# Reshaping a nanobody against an ImmA/IrrE family metallo-endopeptidase

A proline at the start of a helix marks this site on an ImmA/IrrE family metallo-endopeptidase from Acidipropionibacterium. Around it lie charged residues, exposed leucines and a histidine-bearing tail. Every structure and outcome described here was predicted computationally, and none was tested at the bench.

Target sequence: MAAVTIRRMVERELVWPAGWRLSVETLTCGRGRCRWESRTVVLDRRCTPAEAQATLAHEAIHASRGPCPGWARAGEEATVHQLAARALISPAALASELEWSPDPRVIAWDLQVTGDLVDARLSSLDPAEHAQLWARTAHHRDEA

Starting nanobody: EVQLVESGGGLVQAGGSLRLSCVASGITFSDKMMAWYRQPPGNERDWVATIVIGLIKRADSVKGRFTVSRDNAKNTLYLQMNSLEPEDTATYYCWDYRRDIWGQGTLVTVSS

Here is the predicted structure of the unmutated complex.
Amino acid sequence: MAAVTIRRMVERELVWPAGWRLSVETLTCGRGRCRWESRTVVLDRRCTPAEAQATLAHEAIHASRGPCPGWARAGEEATVHQLAARALISPAALASELEWSPDPRVIAWDLQVTGDLVDARLSSLDPAEHAQLWARTAHHRDEA
Amino acid sequence: EVQLVESGGGLVQAGGSLRLSCVASGITFSDKMMAWYRQPPGNERDWVATIVIGLIKRADSVKGRFTVSRDNAKNTLYLQMNSLEPEDTATYYCWDYRRDIWGQGTLVTVSS
């Protein structure tokens, strides 16, 4: 599970941080975290494949960016979440899913991510991406 | 402490109309993508309709009869169902796809 998930991250152009290890454990809360002292990303053993991919991408970006002071944590979490969504979900893949698979469960399943990452990707569309998405789905609007 | 509450279901004769509501508490609905599902008795949950970035997409079986809208000020998602058929009998759900949370559902029964 975890080794397959790391390979899929690399295939989506997200680089695993050098010198960091992965530990799979049963967590009391959350799906993952960074242990800074030991340079270890922790993944909850109960994650589905999609949750594991989303969590590993999120934590790997945290590890690459370094520790964050508590007063900045909320903004850092939002930034890392958006970076993970952009890394795992290409504009072309998102457009294809919205064109052919308008069921949110199918979209998340096909992309092998969690729904919160799909939401983050939709929220981070730049103007060119938005225009491309709209144009690609425009001839289908009358069918909706 | 996130909660989704569907309402507006009931017994209706074929050809009739109902409007379902879904109110979210503890979170704000995504303004990007929201969807309705239904589960007929003894069957799996089926996708009904999605509203996403200004587009409404609907399952073929409900096209022309159902539509989705939202009221962001009330944090409420709506499903307007017209020309109801007995095959529309199901428990209807909205879903917070970001948190993978379903509401309790609201039952719609369409009699012939």
């Amino acid at each position: 599970m975890a080794a397959v998930t790391i390979r899929r991250m690399v295939e989506r152009e997200l680089v695993w941080p050098a010198g960091w290890r992965l530990s799979v454990e049963t967590l009391t809360c959350g799906r993952g975290r960074c242990r800074w002292e030991s340079r270890t990303v922790v993944l909850d053993r109960r994650c589905t494949p999609a949750e594991a991919q989303a969590t590993l991408a999120h934590e790997a970006i945290h590890a690459s960016r370094g520790p964050c002071p508590g007063w900045a944590r909320a903004g850092e979490e939002a930034t890392v979440h958006q970076l993970a969504a952009r890394a795992l979900i290409s504009p072309a893949a998102l457009a294809s899913e919205l064109e052919w698979s308008p069921d949110p469960r199918v979209i998340a399943w096909d992309l092998q991510v969690t729904g919160d990452l799909v939401d983050a990707r939709l929220s981070s569309l730049d103007p060119a991406e938005h225009a491309q998405l709209w144009a690609r789905t425009a001839h289908h609007r009358d069918e909706a | 402490e996130v909660q989704l509450v569907e309402s507006g279901g009931g017994l209706v004769q074929a050809g009739g109309s109902l409007r379902l509501s879904c109110v979210a508490s503890g979170i704000t609905f995504s303004d990007k993508m929201m969807a309705w599902y239904r589960q007929p008795p003894g069957n799996e949950r089926d996708w009904v309709a999605t509203i996403v970035i200004g587009l409404i997409k609907r399952a073929d079986s409900v096209k022309g009869r159902f539509t989705v809208s939202r009221d962001n000020a009330k944090n409420t998602l709506y499903l307007q169902m017209n020309s109801l058929e007995p095959e529309d009998t199901a428990t209807y759900y909205c879903w917070d796809y970001r948190r993978d949370i379903w509401g309790q559902g609201t039952l719609v029964t369409v009699s012939s």

Residues are numbered sequentially along each chain, not by an antibody scheme. Initially, the nanobody's M33, A35, W95 and Y97 surrounded the target's proline, P104, while its framework Y37 hydrogen-bonded to the target's D103. All mutations were in the nanobody, and each mutant was compared with the baseline, the best design up to that point.

## K57Y + Y97A

Predicted binding was stronger with K57Y in CDR2 and Y97A in CDR3. The lysine had touched only the target's P102, whereas tyrosine also reached L98, T137, H140 and R141, as suits a broad ring in partly nonpolar surroundings. Alanine gave up Y97's packing and its hydrogen bond to the target's D119, but formed a backbone hydrogen bond with D116.

The pose shifted, and the nanobody's M33 took up contacts with D119 as its S30 and K32 lost their hold. The mutations could not be credited separately, and both entered the baseline.

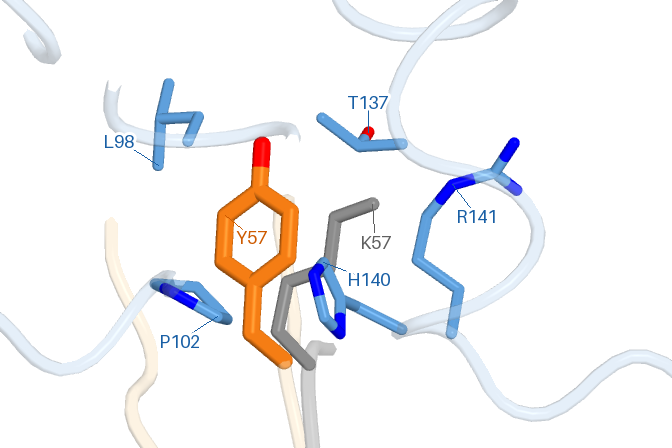
K57Y near target L98, P102, T137, H140 and R141, with the old binder laid onto the new pose (old side chain gray, new orange, target residues blue). Only one of the repeated predictions is pictured each time, with dashes for its possible hydrogen bonds; some don't hold up in repeat predictions, and the text doesn't count them.

## R58K + A97L

This pair weakened predicted binding and was dropped. In CDR2, K58 kept the salt bridge to the target's D142 but lost the backbone hydrogen bond to H140. In CDR3, L97 packed against the target's P104, G115 and V118 but lost the backbone bond to D116. The added packing may not have repaid those losses.

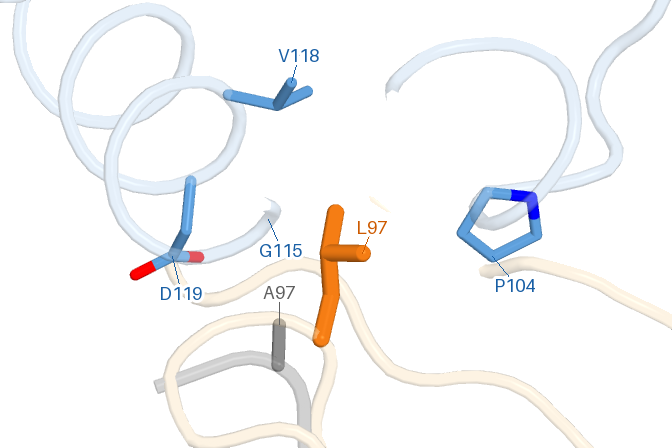
A97L beside target P104, G115, V118 and D119.

## Y57W

Predicted binding was essentially unchanged by Y57W. Tryptophan covered much the same target patch, trading R141 for L122 and hydrogen-bonding to T137. A larger ring evidently fitted without adding much, and tyrosine stayed.

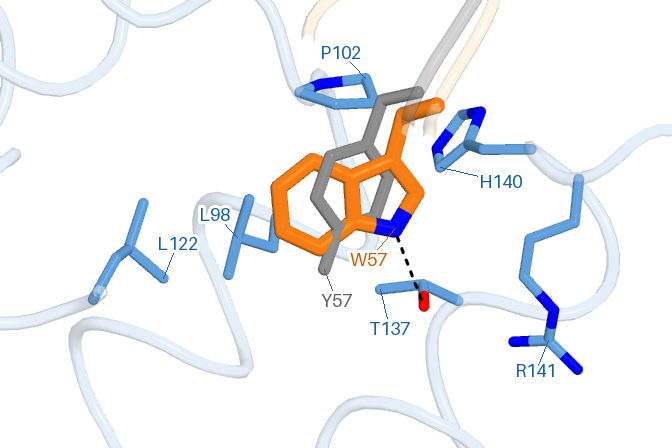
Y57W among target L98, P102, L122, T137, H140 and R141.

## Y57Q

With glutamine at position 57, predicted binding was weaker. Like the original lysine, it touched only the target's P102. A narrow, flexible side chain apparently could not span the surface that a ring covered, so the baseline stood.

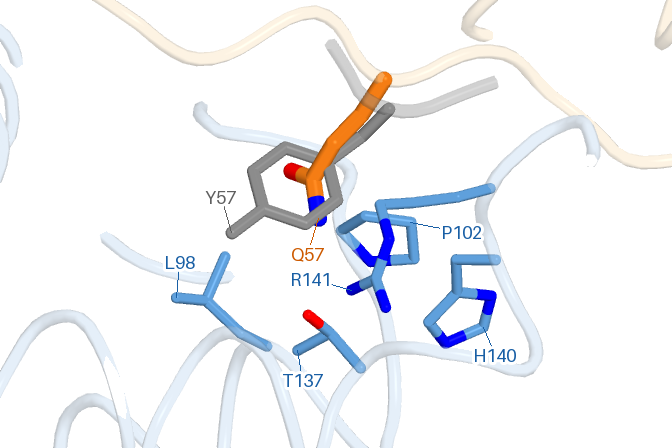
Y57Q with target L98, P102, T137, H140 and R141.

## A35I + Y57T

Combining A35I in CDR1 with Y57T made predicted binding much weaker, and the mutant was discarded. No reliable pose emerged, so its contacts could not be read. Isoleucine may have crowded the target's P104, which alanine had just grazed, while threonine removed the ring at 57. Either could have been responsible.

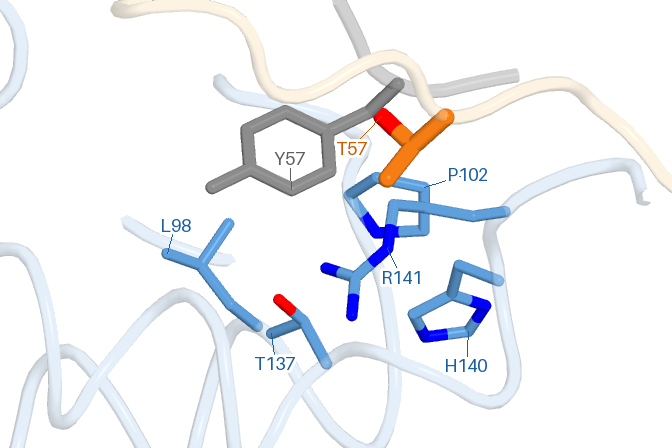
Y57T and target L98, P102, T137, H140 and R141.

## R98L

R98L, in CDR3, gave weaker predicted binding and was not kept. Arginine had lain at the edge of the target's D116 and D119, and leucine only brushed D116. A hydrophobic group may suit this acidic rim poorly, although such faint contacts explain little.

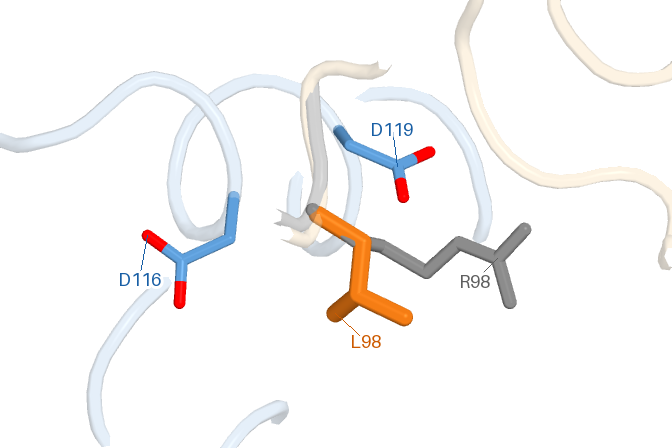
R98L near target D116 and D119.

## L55I + R98S

Predicted binding held level with L55I + R98S, leaving the baseline in place. In CDR2, I55 preserved packing on the target's W134 and added R141. S98 stayed loosely beside both aspartates. Unless the two effects cancelled, a small polar residue could stand in for arginine at 98.

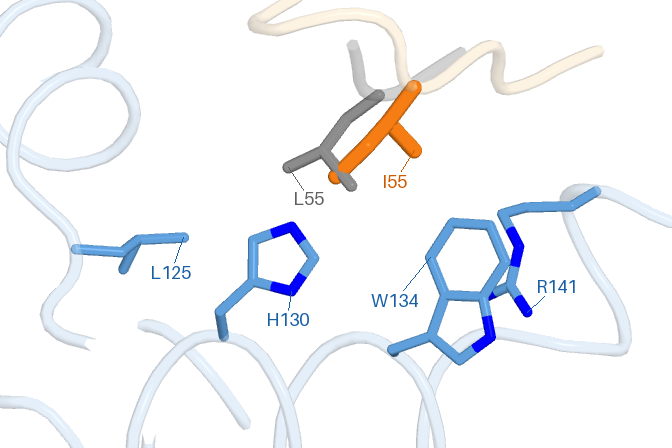
L55I with target L125, H130, W134 and R141.

## T50S + Y57F

These CDR2 mutations made no appreciable difference to predicted binding and were not adopted. Serine loosened the contact with the target's P104. Phenylalanine lost H140 but retained L98, P102, T137 and R141, suggesting that the ring mattered more than tyrosine's hydroxyl.

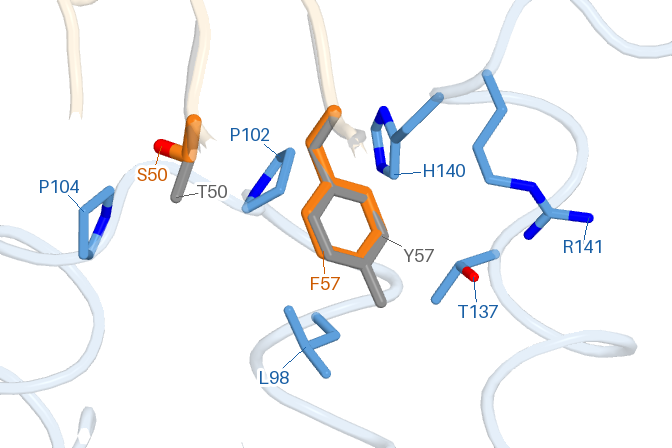
T50S and Y57F with target L98, P102, P104, T137, H140 and R141.

## F29I

The CDR1 mutation F29I strengthened predicted binding and joined the baseline. Neither side chain made steady contact with the target. Elsewhere, the nanobody's A97 gained packing on the target's G115, and its R98 on D119. A subtle resettling of the loops is possible, but the contacts do not establish the cause.

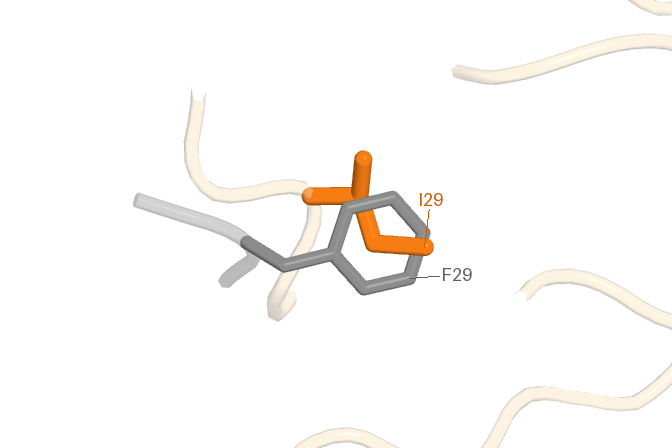
F29I, with no target residue close enough to be drawn.

## M33Y + Y57D

Predicted binding was far weaker for M33Y + Y57D, which yielded no dependable pose and was set aside. In CDR1, M33 had fitted against the target's P104, V118 and D119, where a rigid ring may have been too bulky. Aspartate at 57 replaced a broad packing surface with a short, charged group. Their separate costs remained unknown.

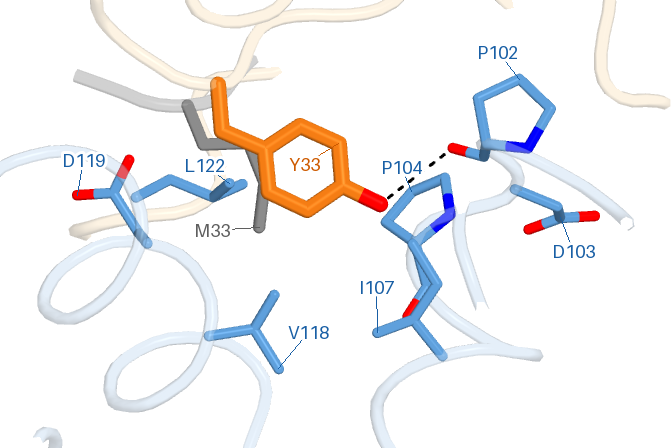
M33Y among target P102, D103, P104, I107, V118, D119 and L122.

## I53V

Shortening this CDR2 residue left predicted binding about the same. Isoleucine had skimmed the target's L122 and S123, and valine rested on S123. This peripheral position seemed indifferent to one carbon, and I53 remained.

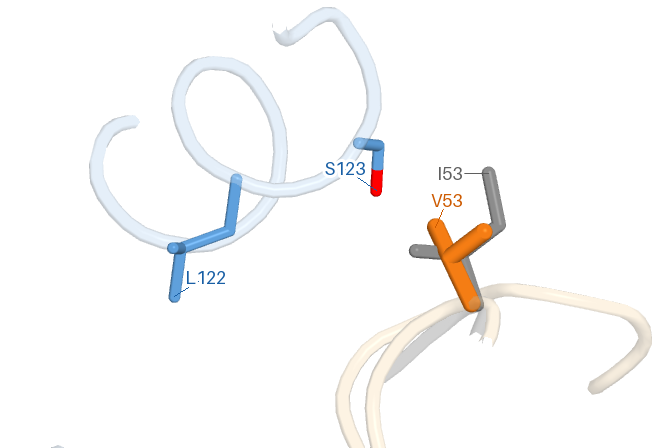
I53V beside target L122 and S123.

## I56P

Proline at CDR2 position 56 led to weaker predicted binding and was rejected. Both residues made only glancing contact with the target's tail. However, the neighboring Y57 lost its packing on the target's R141, and CDR3 lost contacts with G115 and D116. Proline's constrained backbone may have displaced the loop and tilted the nanobody.

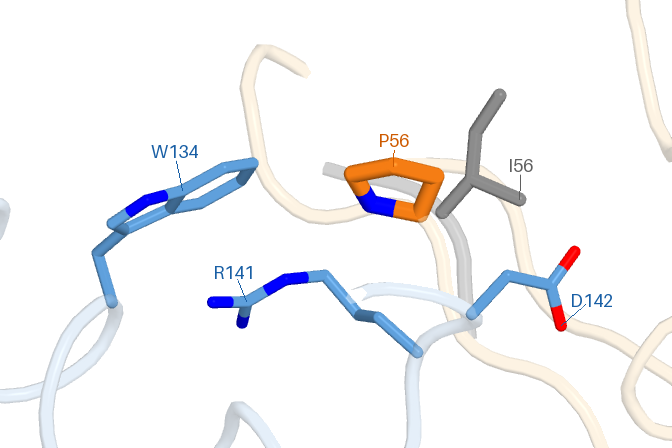
I56P near target W134, R141 and D142.

## T50Y

T50Y alone made predicted binding much weaker, so threonine stayed. It had packed directly on the target's P104, whereas the mutant could not be placed with confidence. Since serine had been tolerated, the likeliest explanation was a lack of room for the ring.

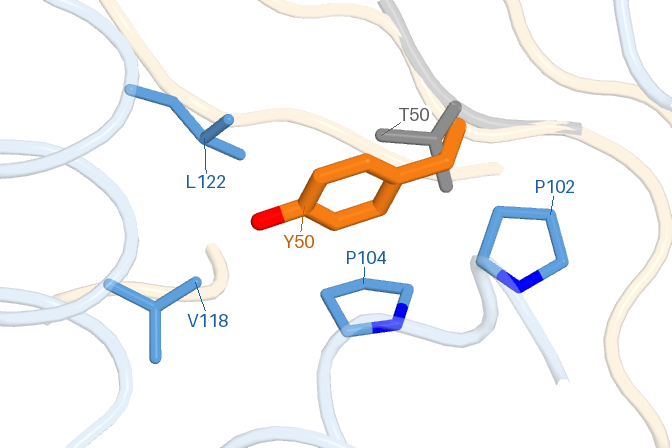
T50Y laid onto the earlier pose, with target P102, P104, V118 and L122.

## Y57S + R98V

This mutant showed far weaker predicted binding and went no further. Serine retained only the target's P102, and the adjacent R58 lost its backbone bond to H140. V98 touched the target's D119 but no longer D116. Each change echoed an earlier unfavorable single mutation, so both may have contributed.

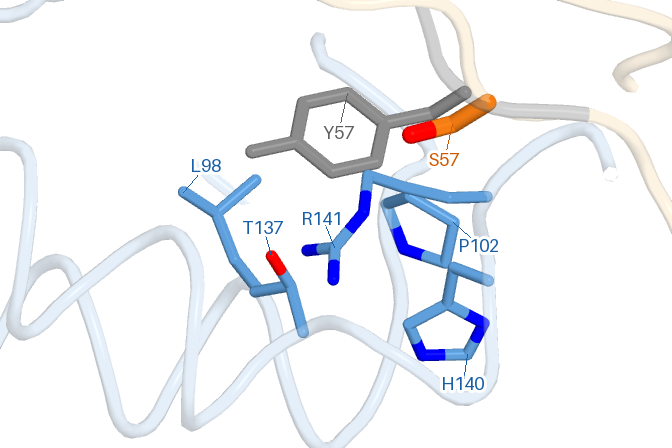
Y57S with target L98, P102, T137, H140 and R141.

## M33L

Predicted binding grew stronger with M33L, which was carried forward. Leucine kept methionine's packing on the target's P104, V118 and D119, along with the backbone hydrogen bond to D119, and also reached L122. Its branched shape probably filled this hydrophobic patch better. The nanobody's W47 lost contact with P104, but A35 gained it, and T50 hydrogen-bonded to the target's P102 backbone.

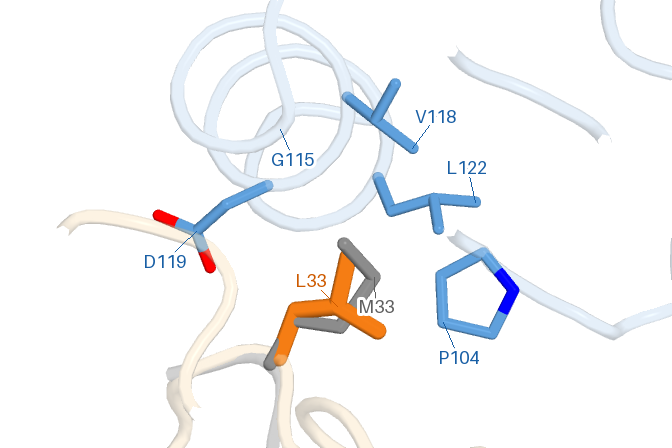
M33L among target P104, G115, V118, D119 and L122.

## L33M + L55Q

Restoring methionine while introducing L55Q weakened predicted binding, and neither change was kept. The reversal gave up the target's L122 and the gains at the nanobody's A35 and T50. Glutamine left the target's W134 and only grazed H130. Because undoing M33L could itself explain the decline, the cost of L55Q was uncertain.

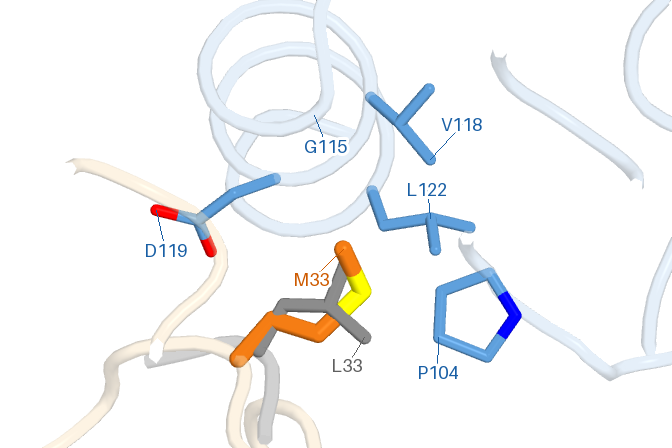
L33M among target P104, G115, V118, D119 and L122.

## The resulting nanobody

The best design carried F29I, M33L, K57Y and Y97A. Its predicted binding was far stronger than that of the starting nanobody, and its interface was modelled with confidence.

Final sequence: EVQLVESGGGLVQAGGSLRLSCVASGITISDKLMAWYRQPPGNERDWVATIVIGLIYRADSVKGRFTVSRDNAKNTLYLQMNSLEPEDTATYYCWDARRDIWGQGTLVTVSS

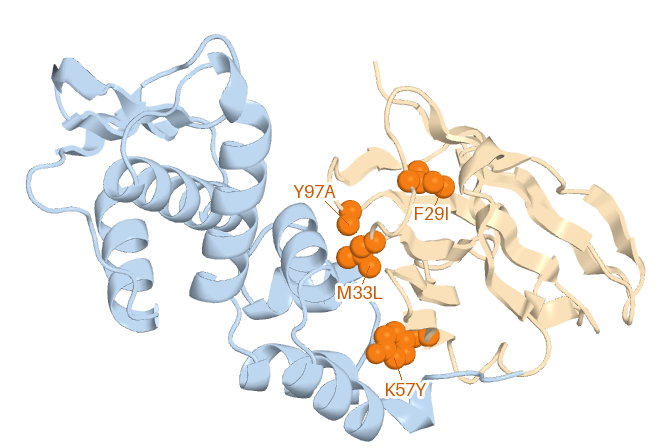
The final complex, with the target pale blue, the nanobody pale orange and side chains that differ from the start as orange spheres.

## What the target wants from a binder

The predictions favored a close fit around the target's P104: leucine at nanobody position 33, reaching V118 and L122, and a small residue at 50. Alanine remained at 35 and 97, although neither was tested alone. At 57 they favored an aromatic ring spanning the target's L98, P102 and tail, with tyrosine, tryptophan and phenylalanine appearing comparable. Isoleucine was preferred to phenylalanine at 29, for unclear reasons.

Around this core, the nanobody's L55 met the target's W134, and its R58 paired with D142. Its unmutated Y37, W47, W95, D100 and W102 engaged the target's stretch from P102 to R105.

The predictions argued against a bulky ring at 50, proline at 56, nonaromatic polar residues at 57, and leucine at 98 beside the target's aspartates.